Editing a minibinder against a ribonuclease P protein

The starting design is an 81-residue helical minibinder that lays its N-terminal loop and first helix across a face of the target made of helix, strand and loop. The target is the ribonuclease P protein component from unclassified Candidatus Gracilibacteria, possibly just one domain of it. All structures and binding outcomes here come from computational prediction, with nothing measured at the bench.

Target sequence: MIAKKYRLSEREIKRVFREKKPFFSSMMVANVRKNNFSHARVGILLSGKNTPGSVNRNAFRRLFYKSAWKILESEYDVVVVLKKGTKLSHKNPQDLENFQQNLDFIFQKILSQ

Starting binder sequence: GEEEEDEGGDSGLMYTLLAIQSMPLYKNSKSDQEFINNIAKMLDEKTAKKLLAINKSKKYKSADARQRALKRVVRQAFKNQ

A model of the two together, with the target as the first chain:
């Protein structure tokens, strides 16, 4: 789990969505904005269509923050959303693994830009 | 205006933000096809064409009115998955 200073507020998320250059994986999109801090700030939007049930959403939110360590020393604000058609359950180990792999891929792309 | 009914979690915010994002994407696209291709990566081609039409349309009295129309299209796309 990452500290709260690494987490975007709703207002900050809105600012990131004004950027023109998203990063894509098979299941998700990252919206990225360079910031003026010495560290990243991250957030994920989890809809009921992609992640039914509040327990389910909380599980994927925890996994997102656990996985974000790879980007924390960068100067990027990053917001992740799931694509239309992606449906995830925390009770499916393959969904957990695929979600993790998609995050790792997208974070690597952001860092190598 | 009232945000769309919450379908669980961050749904309403997500639809709003995707709708808002389509506006600068339209402005900065070199062609209609480029806009469609970019939006289809997130949603689908049918939805992208609807978003394009709304962004091109001159019938909207304000940016807020256009944004509401865009948001409705995004929400419908997710309801149809």
């Amino acid at each position: 789990m990452i500290a709260k200073k690494y987490r975007l507020s709703e207002r900050e998320i809105k600012r990131v969505f004004r950027e023109k250059k998203p990063f894509f994986s098979s299941m998700m999109v990252a919206n990225v904005r360079k910031n003026n801090f010495s560290h990243a700030r991250v957030g994920i939007l989890l809809s009921g269509k992609n992640t039914p049930g509040s327990v389910n959403r909380n599980a994927f939110r925890r996994l997102f923050y656990k996985s974000a360590w790879k980007i924390l020393e960068s100067e990027y604000d990053v917001v992740v959303v799931l694509k239309k058609g992606t449906k995830l359950s925390h009770k499916n180990p393959q969904d957990l693994e695929n979600f993790q792999q998609n995050l790792d891929f997208i974070f690597q792309k952001i860092l190598s830009q | 205006g009232e945000e769309e009914e919450d379908e669980g979690g961050d749904s309403g915010l997500m639809y709003t933000l995707l709708a808002i994002q389509s506006m600068p994407l339209y402005k900065n696209s070199k062609s209609d096809q480029e806009f469609i291709n970019n939006i289809a990566k997130m949603l689908d081609e049918k939805t992208a064409k609807k978003l394009l039409a709304i962004n091109k349309s001159k019938k909207y009295k304000s940016a807020d009115a256009r944004q509401r129309a865009l948001k409705r299209v995004v929400r419908q796309a997710f309801k149809n998955q």

In the binder's opening loop, Asp10 hydrogen-bonds to the backbone of target Leu46 and forms a salt bridge with target Arg61. Helix 1 runs over the target's Leu45, Lys14 and Phe17, helix 2 reaches its Phe24 and Val29, and binder Met42, Asp44, Ala77, Phe78 and Gln81 gather around target Lys84. Each variant is built on, and compared with, the best design so far, which I call the working design.

The first variant is p.Pro24Val + p.Asp44Lys. Binder Pro24, in helix 1, grazes target Arg18, while Asp44, in the loop after helix 2, makes a salt bridge with target Lys84. What happens to predicted binding is that it drops sharply, and the starting design stays. The complex cannot be placed reliably, so there are no new contacts to read. Putting a positive charge opposite target Lys84 is a plausible cause, but the two edits are not separated.

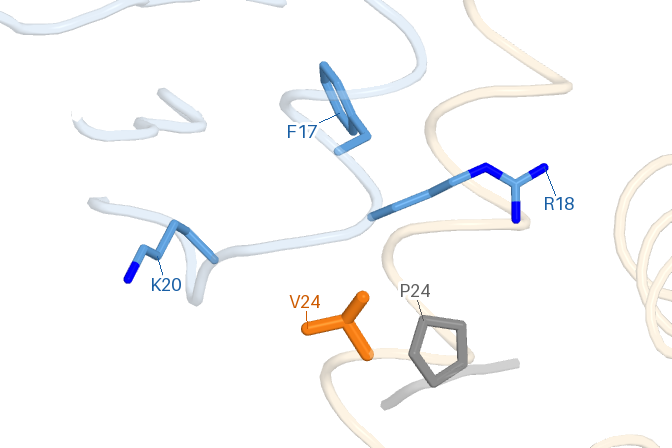
The p.Pro24Val edit near target Phe17, Arg18 and Lys20, with the old side chain gray, the new one orange and target residues blue. Only one of the repeated predictions is pictured each time, with dashes for its possible hydrogen bonds; a bond that most other predictions lack is treated as absent in the text.

Next is p.Asn38Leu in helix 2, where the asparagine only brushes target Phe24. This edit greatly improves predicted affinity and enters the working design. Leu38 now rests against that ring, and binder Leu25 and Phe78 pick up target Lys20 and Lys49, respectively. The likely reason is that leucine covers an aromatic surface better than a polar amide, which pays a price for shedding water.

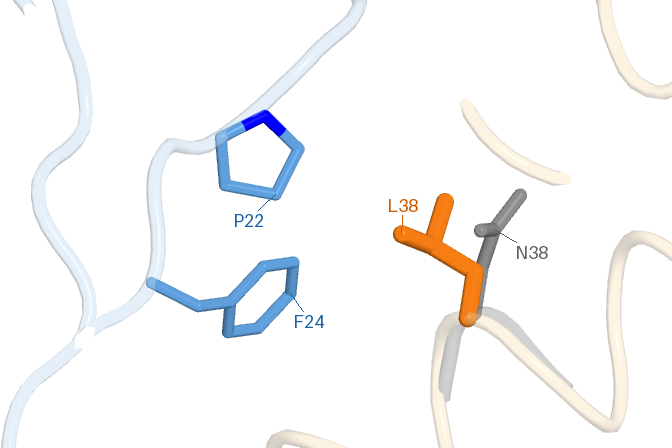
The p.Asn38Leu edit beside target Pro22 and Phe24.

In p.Pro24Thr + p.Asn28His, both edits fall in helix 1, where Pro24 skims target Arg18 and Asn28 lies against target Lys20. The variant's predicted affinity increases, and both are carried forward. Thr24 makes fuller contact with target Arg18, and His28 stays on target Lys20. Binder Leu17 also gains target Ile13, and binder Met42 gains target Pro22. Replacing proline restores a backbone NH and may let the helix settle closer, though this variant cannot divide the credit.

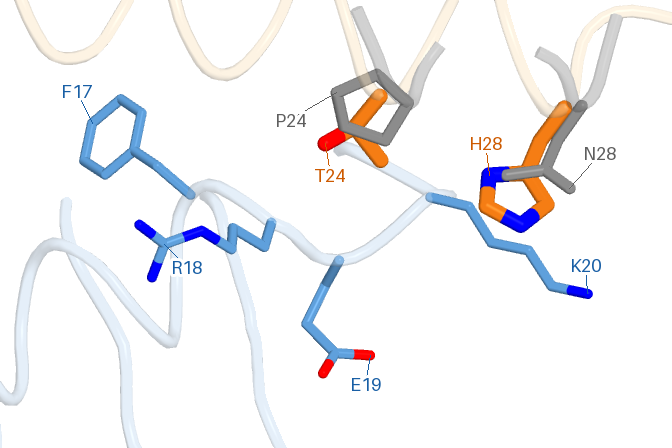
The p.Pro24Thr and p.Asn28His edits near target Phe17, Arg18, Glu19 and Lys20.

The pair p.Gln21Asn + p.Phe78Val shrinks two side chains. Gln21, in helix 1, touches target Phe17 and hydrogen-bonds to target Asn31, while Phe78, in helix 4, contacts target Lys49 and Lys84. For the target, this is predicted to be strongly unfavorable, and it is dropped. Asn21 keeps the ring contact but bonds to target Lys20 instead, and Val78 hardly reaches target Lys49. Binder Leu17 gains target Leu45, but Ser11 loses its bond to target Gly48, and Leu25 and His28 leave target Lys20. Lost reach at either edited site could be responsible.

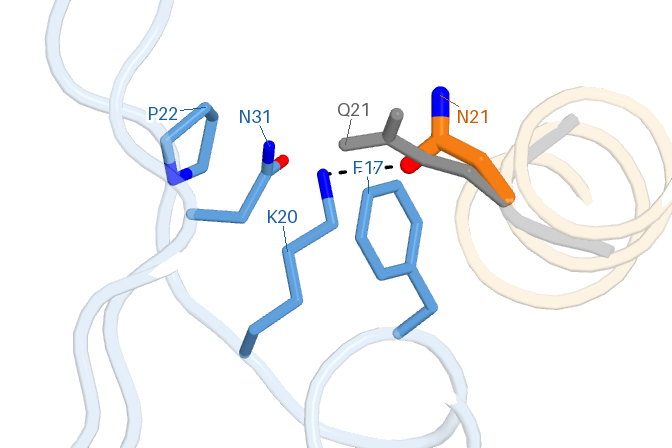
The p.Gln21Asn edit among target Phe17, Lys20, Pro22 and Asn31.

With p.Asp10Glu, the residue being lengthened lies along target Leu45 and Leu46, bonds to the latter's backbone and pairs with target Arg61. Predicted binding stays put, as does the working design. Glu10 preserves the backbone bonding, the salt bridge and the Leu45 contact, though it no longer nestles against Leu46. Either acid seems able to do this job.

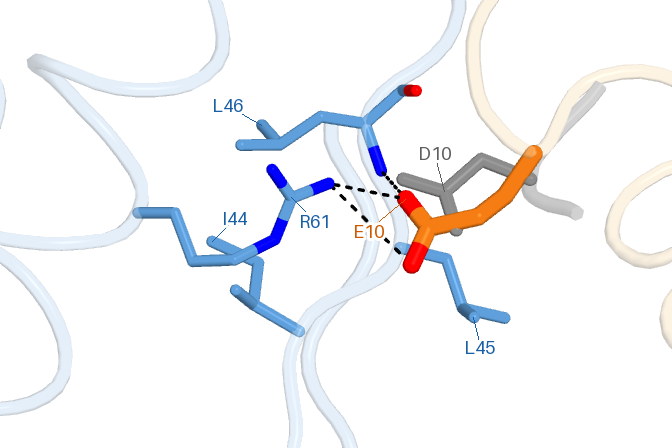
The p.Asp10Glu edit with target Ile44, Leu45, Leu46 and Arg61.

Next door, p.Ser11His replaces a helix 1 serine that touches target Ser47 and bonds to the backbone of target Gly48. It weakens predicted affinity and is not kept. His11 makes the same contacts, while binder Gln81 loses its close fit against target Gly85. A ring may be awkward so near the target's loop, but the contacts don't really explain the decline.

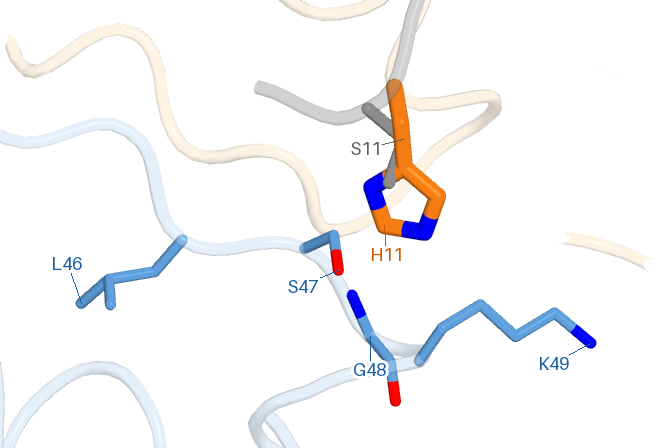
The p.Ser11His edit beside target Leu46, Ser47, Gly48 and Lys49.

The edit p.Leu17Ala trims a helix 1 leucine that contacts target Ile13, Lys14 and Phe17. The variant's computed affinity increases, so Ala17 joins the working design. The alanine touches only target Phe17, and binder Leu25 loses target Lys20, but binder Leu13 now reaches target Ile13, Lys14 and Leu45. I infer that the larger residue crowds this patch, and that removing it lets the leucine one turn away settle in.

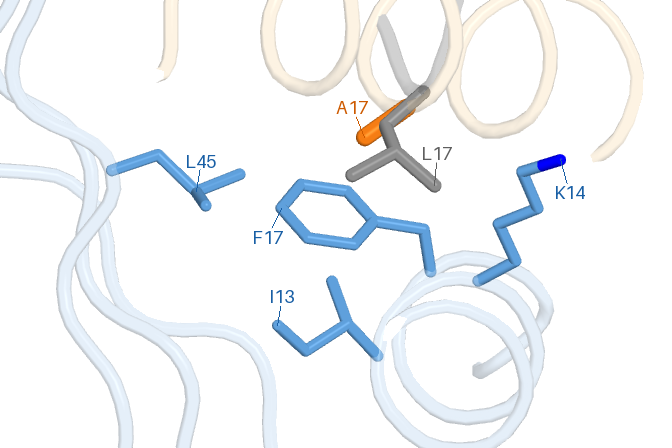
The p.Leu17Ala edit facing target Ile13, Lys14, Phe17 and Leu45.

In the opening loop, p.Asp6Lys reverses a charge that has only glancing contact with target Gly48 and Arg57. The prediction is essentially no effect, and the edit is left out. Lys6 finds no lasting partner, and binder Ser11 slips off target Ser47. The aspartate probably contributes little.

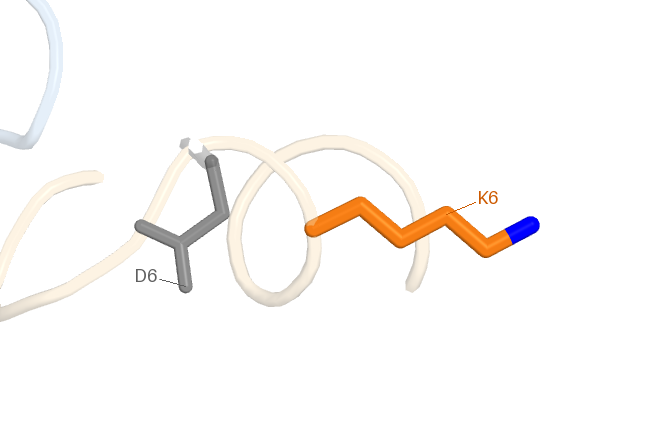
The p.Asp6Lys edit, with the old binder overlaid on the new pose and no target residue close enough to draw.

Then p.Glu5Asp shortens a loop residue that forms a salt bridge with target Lys49. Modelled binding holds level, so Glu5 remains. Asp5 loses the bridge and binder Thr24 loses target Lys20, while binder Glu2 gains a backbone hydrogen bond to target Glu10 and binder Asp10 gains contact with target Leu46. An ion pair on a presumably mobile tail may be worth little.

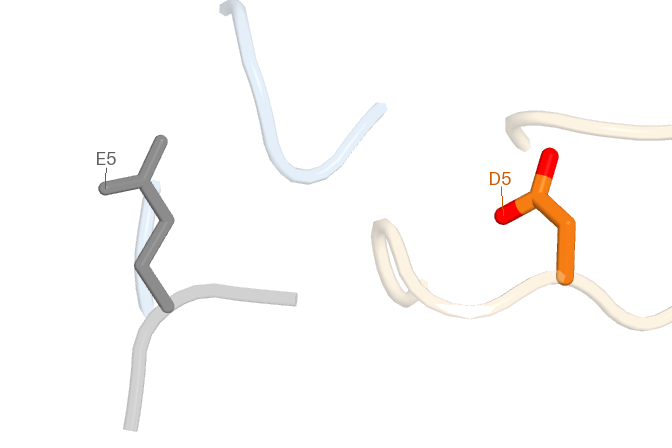
The p.Glu5Asp edit, with the old binder overlaid on the new pose and no target residue within drawing range.

The variant p.Asp6Leu + p.Ser11Ala changes both the aspartate skirting target Gly48 and Arg57 and the serine that meets target Ser47 and Gly48. It leaves predicted affinity as is and is not adopted. Leu6 has no settled contact, Ala11 just brushes target Leu46 and Ser47, and binder Asp44 fits less closely against target Lys84. Since the serine's hydrogen bond goes without an evident cost, while histidine keeps it and fares worse, small size may matter more at position 11.

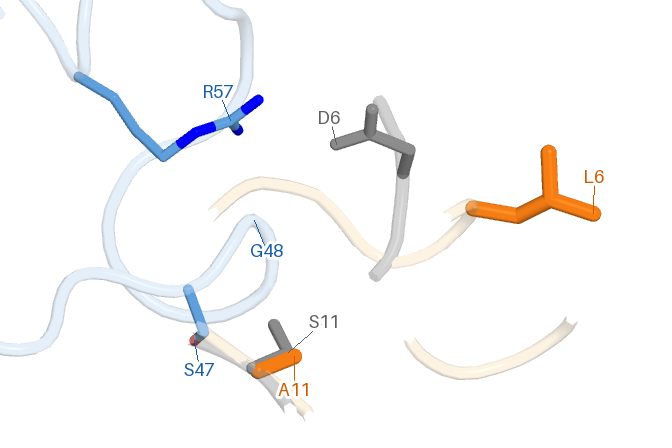
The p.Ser11Ala and p.Asp6Leu edits with target Ser47, Gly48 and Arg57.

With p.Leu25Phe, a ring replaces a helix 1 leucine lying at the fringe of target Lys20 and Pro22. Predicted affinity is maintained, and the working design keeps Leu25. Phe25 sits against target Pro22, but binder Met42 loses that same partner, which looks like an even trade.

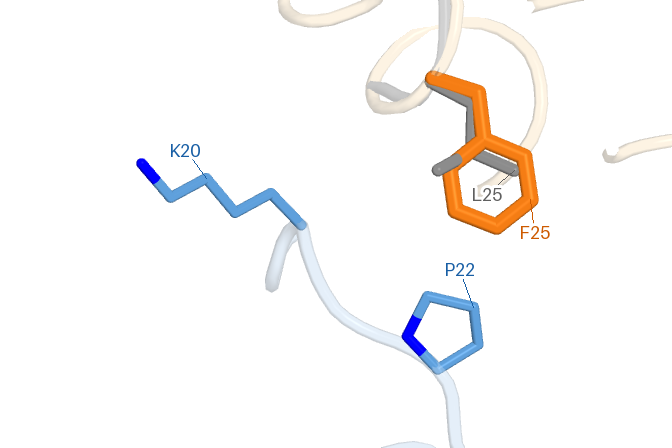
The p.Leu25Phe edit near target Lys20 and Pro22.

The edits p.Ile36Lys + p.Glu45Gln, in helices 2 and 3, alter residues with no regular hold on the target. Their predicted effect is neutral, and neither is kept. The new residues also stay clear of it, although binder Asp6 gains target Lys49. Making the binder more positive at these sites seems to matter little.

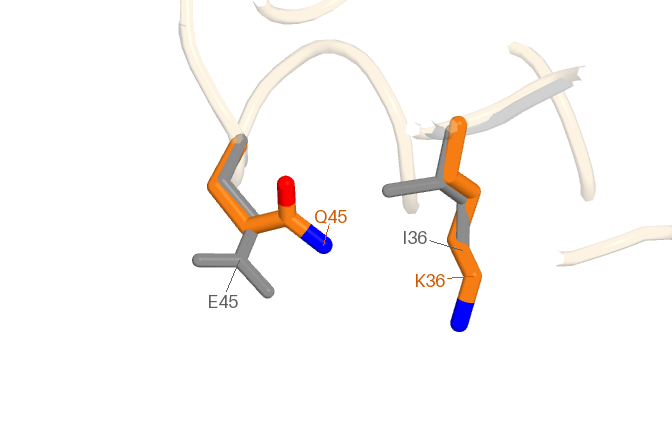
The p.Ile36Lys and p.Glu45Gln edits, with no target residue near enough to show.

In the loop after helix 1, p.Ser29Ala removes a hydroxyl from a residue with no stable target partner. Computed binding barely moves, so Ser29 stays. Ala29 is equally uninvolved, which probably explains the result, and the loosening of binder Ser11 from target Ser47 and Thr24 from target Lys20 brings no apparent penalty.

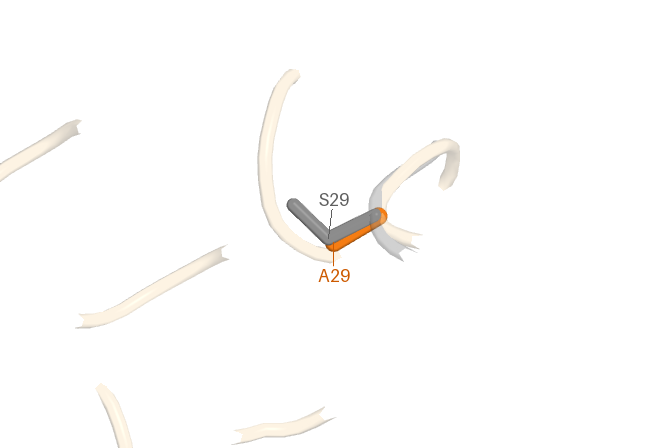
The p.Ser29Ala edit, with no target residue close enough to draw.

The edit p.Phe78Met swaps the ring touching target Lys49 and Lys84 for a flexible chain. Expected affinity is left about where it was, and Phe78 is retained. Met78 holds target Lys84, and binder Lys79 takes up target Lys49. Binder Asp44 and Ala77 ease away from target Lys84, and Ser11 from target Ser47. A long nonpolar side chain appears sufficient to lie along the lysine's hydrocarbon stem.

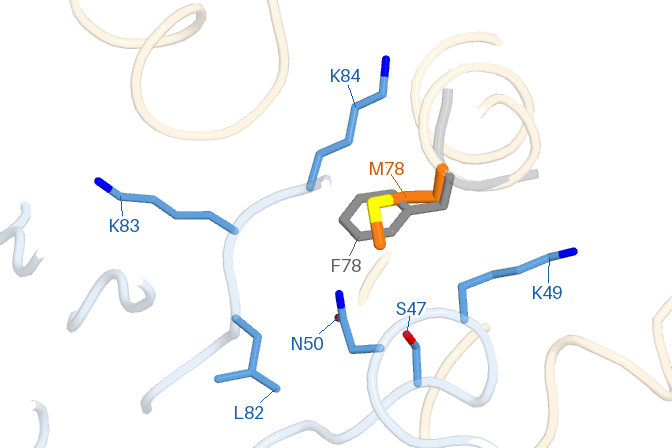
The p.Phe78Met edit among target Ser47, Lys49, Asn50, Leu82, Lys83 and Lys84.

In p.His28Asn + p.Leu51Gln, the histidine against target Lys20 reverts, and a helix 3 leucine outside the interface turns polar. The variant's modelled affinity is maintained, and the working design is unchanged. Asn28 still meets target Lys20, and Gln51 has no steady partner. Binder Ile20 gains target Arg18, while binder Ser11, Thr24 and Met42 lose target Ser47, Lys20 and Pro22, respectively. This suggests Thr24 matters more than His28 in their earlier joint gain, though the accompanying edit leaves some doubt.

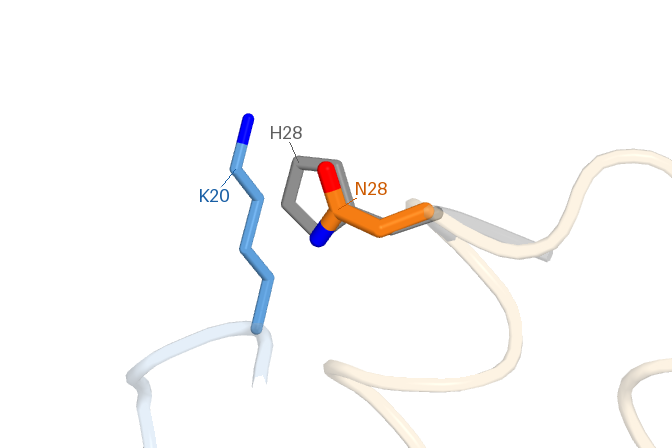
The p.His28Asn edit beside target Lys20.

With p.Glu5Gly, the side chain that bridges to target Lys49 disappears altogether. No real effect on binding is predicted, and the edit is set aside. Gly5 has no persistent contact, binder Asp10 gains target Leu46, and binder Ser11 loses target Ser47. As with aspartate here, the salt bridge appears dispensable.

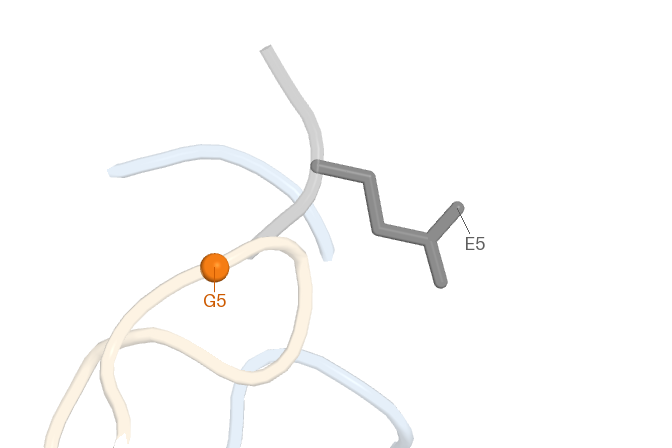
The p.Glu5Gly edit, with the old binder overlaid on the new pose and no target residue near enough to show.

The edit p.Asp6Gln neutralizes the loop residue at the edge of target Gly48 and Arg57. Predicted binding stays put, and Asp6 remains. Gln6 does not engage the target, and binder Ser11 again loses target Ser47. With lysine, leucine and glutamine all tolerated, position 6 seems to ask for no particular chemistry.

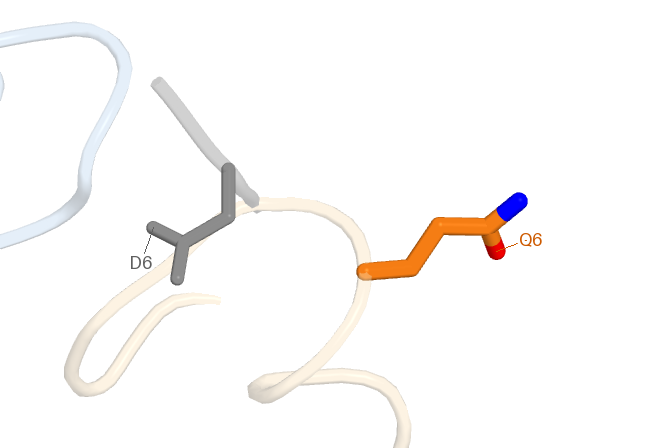
The p.Asp6Gln edit, with the old binder overlaid on the new pose and no target residue close enough to draw.

The best design overall is therefore p.Leu17Ala + p.Pro24Thr + p.Asn28His + p.Asn38Leu. It is predicted to bind far better than the start, with a confidently modelled interface in which Thr24 also hydrogen-bonds to the backbone of target Phe17.

Final binder sequence: GEEEEDEGGDSGLMYTALAIQSMTLYKHSKSDQEFINLIAKMLDEKTAKKLLAINKSKKYKSADARQRALKRVVRQAFKNQ

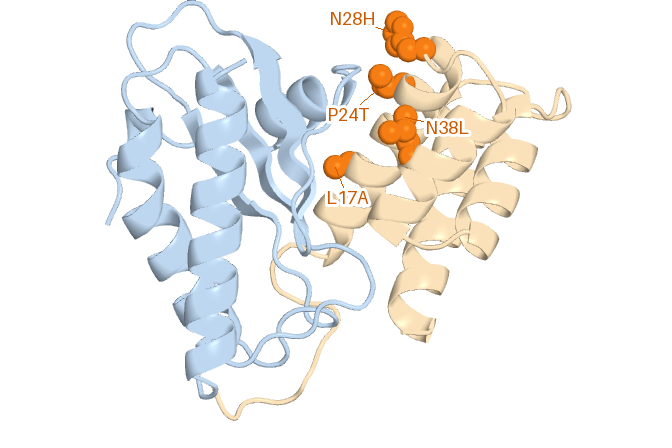
The whole final complex, with the target pale blue, the binder pale orange and the side chains that differ from the start as orange spheres.

For this target, the predictions favor well-fitted nonpolar cover. Target Phe24 wants a hydrophobic partner such as binder Leu38, next to Lys41 and Met42. The patch formed by target Ile13, Lys14, Phe17 and Leu45 does best with a small residue at binder position 17, leaving room for Leu13. Threonine at binder position 24 suits the target's Phe17 to Lys20 stretch, while position 28 accepts histidine or asparagine.

The favored designs also keep an acid at binder position 10 for target Arg61, a small residue at 11, Gln21 reaching target Asn31, and Asp44 with phenylalanine or methionine at 78 around target Lys84. The predictions argue against histidine at 11, against shortening 21 and 78 together, and against combining Val24 with Lys44. The edits tried at binder positions 5, 6, 25, 29, 36, 45 and 51 make little predicted difference, so the fit over the target's hydrophobic patches deserves attention first.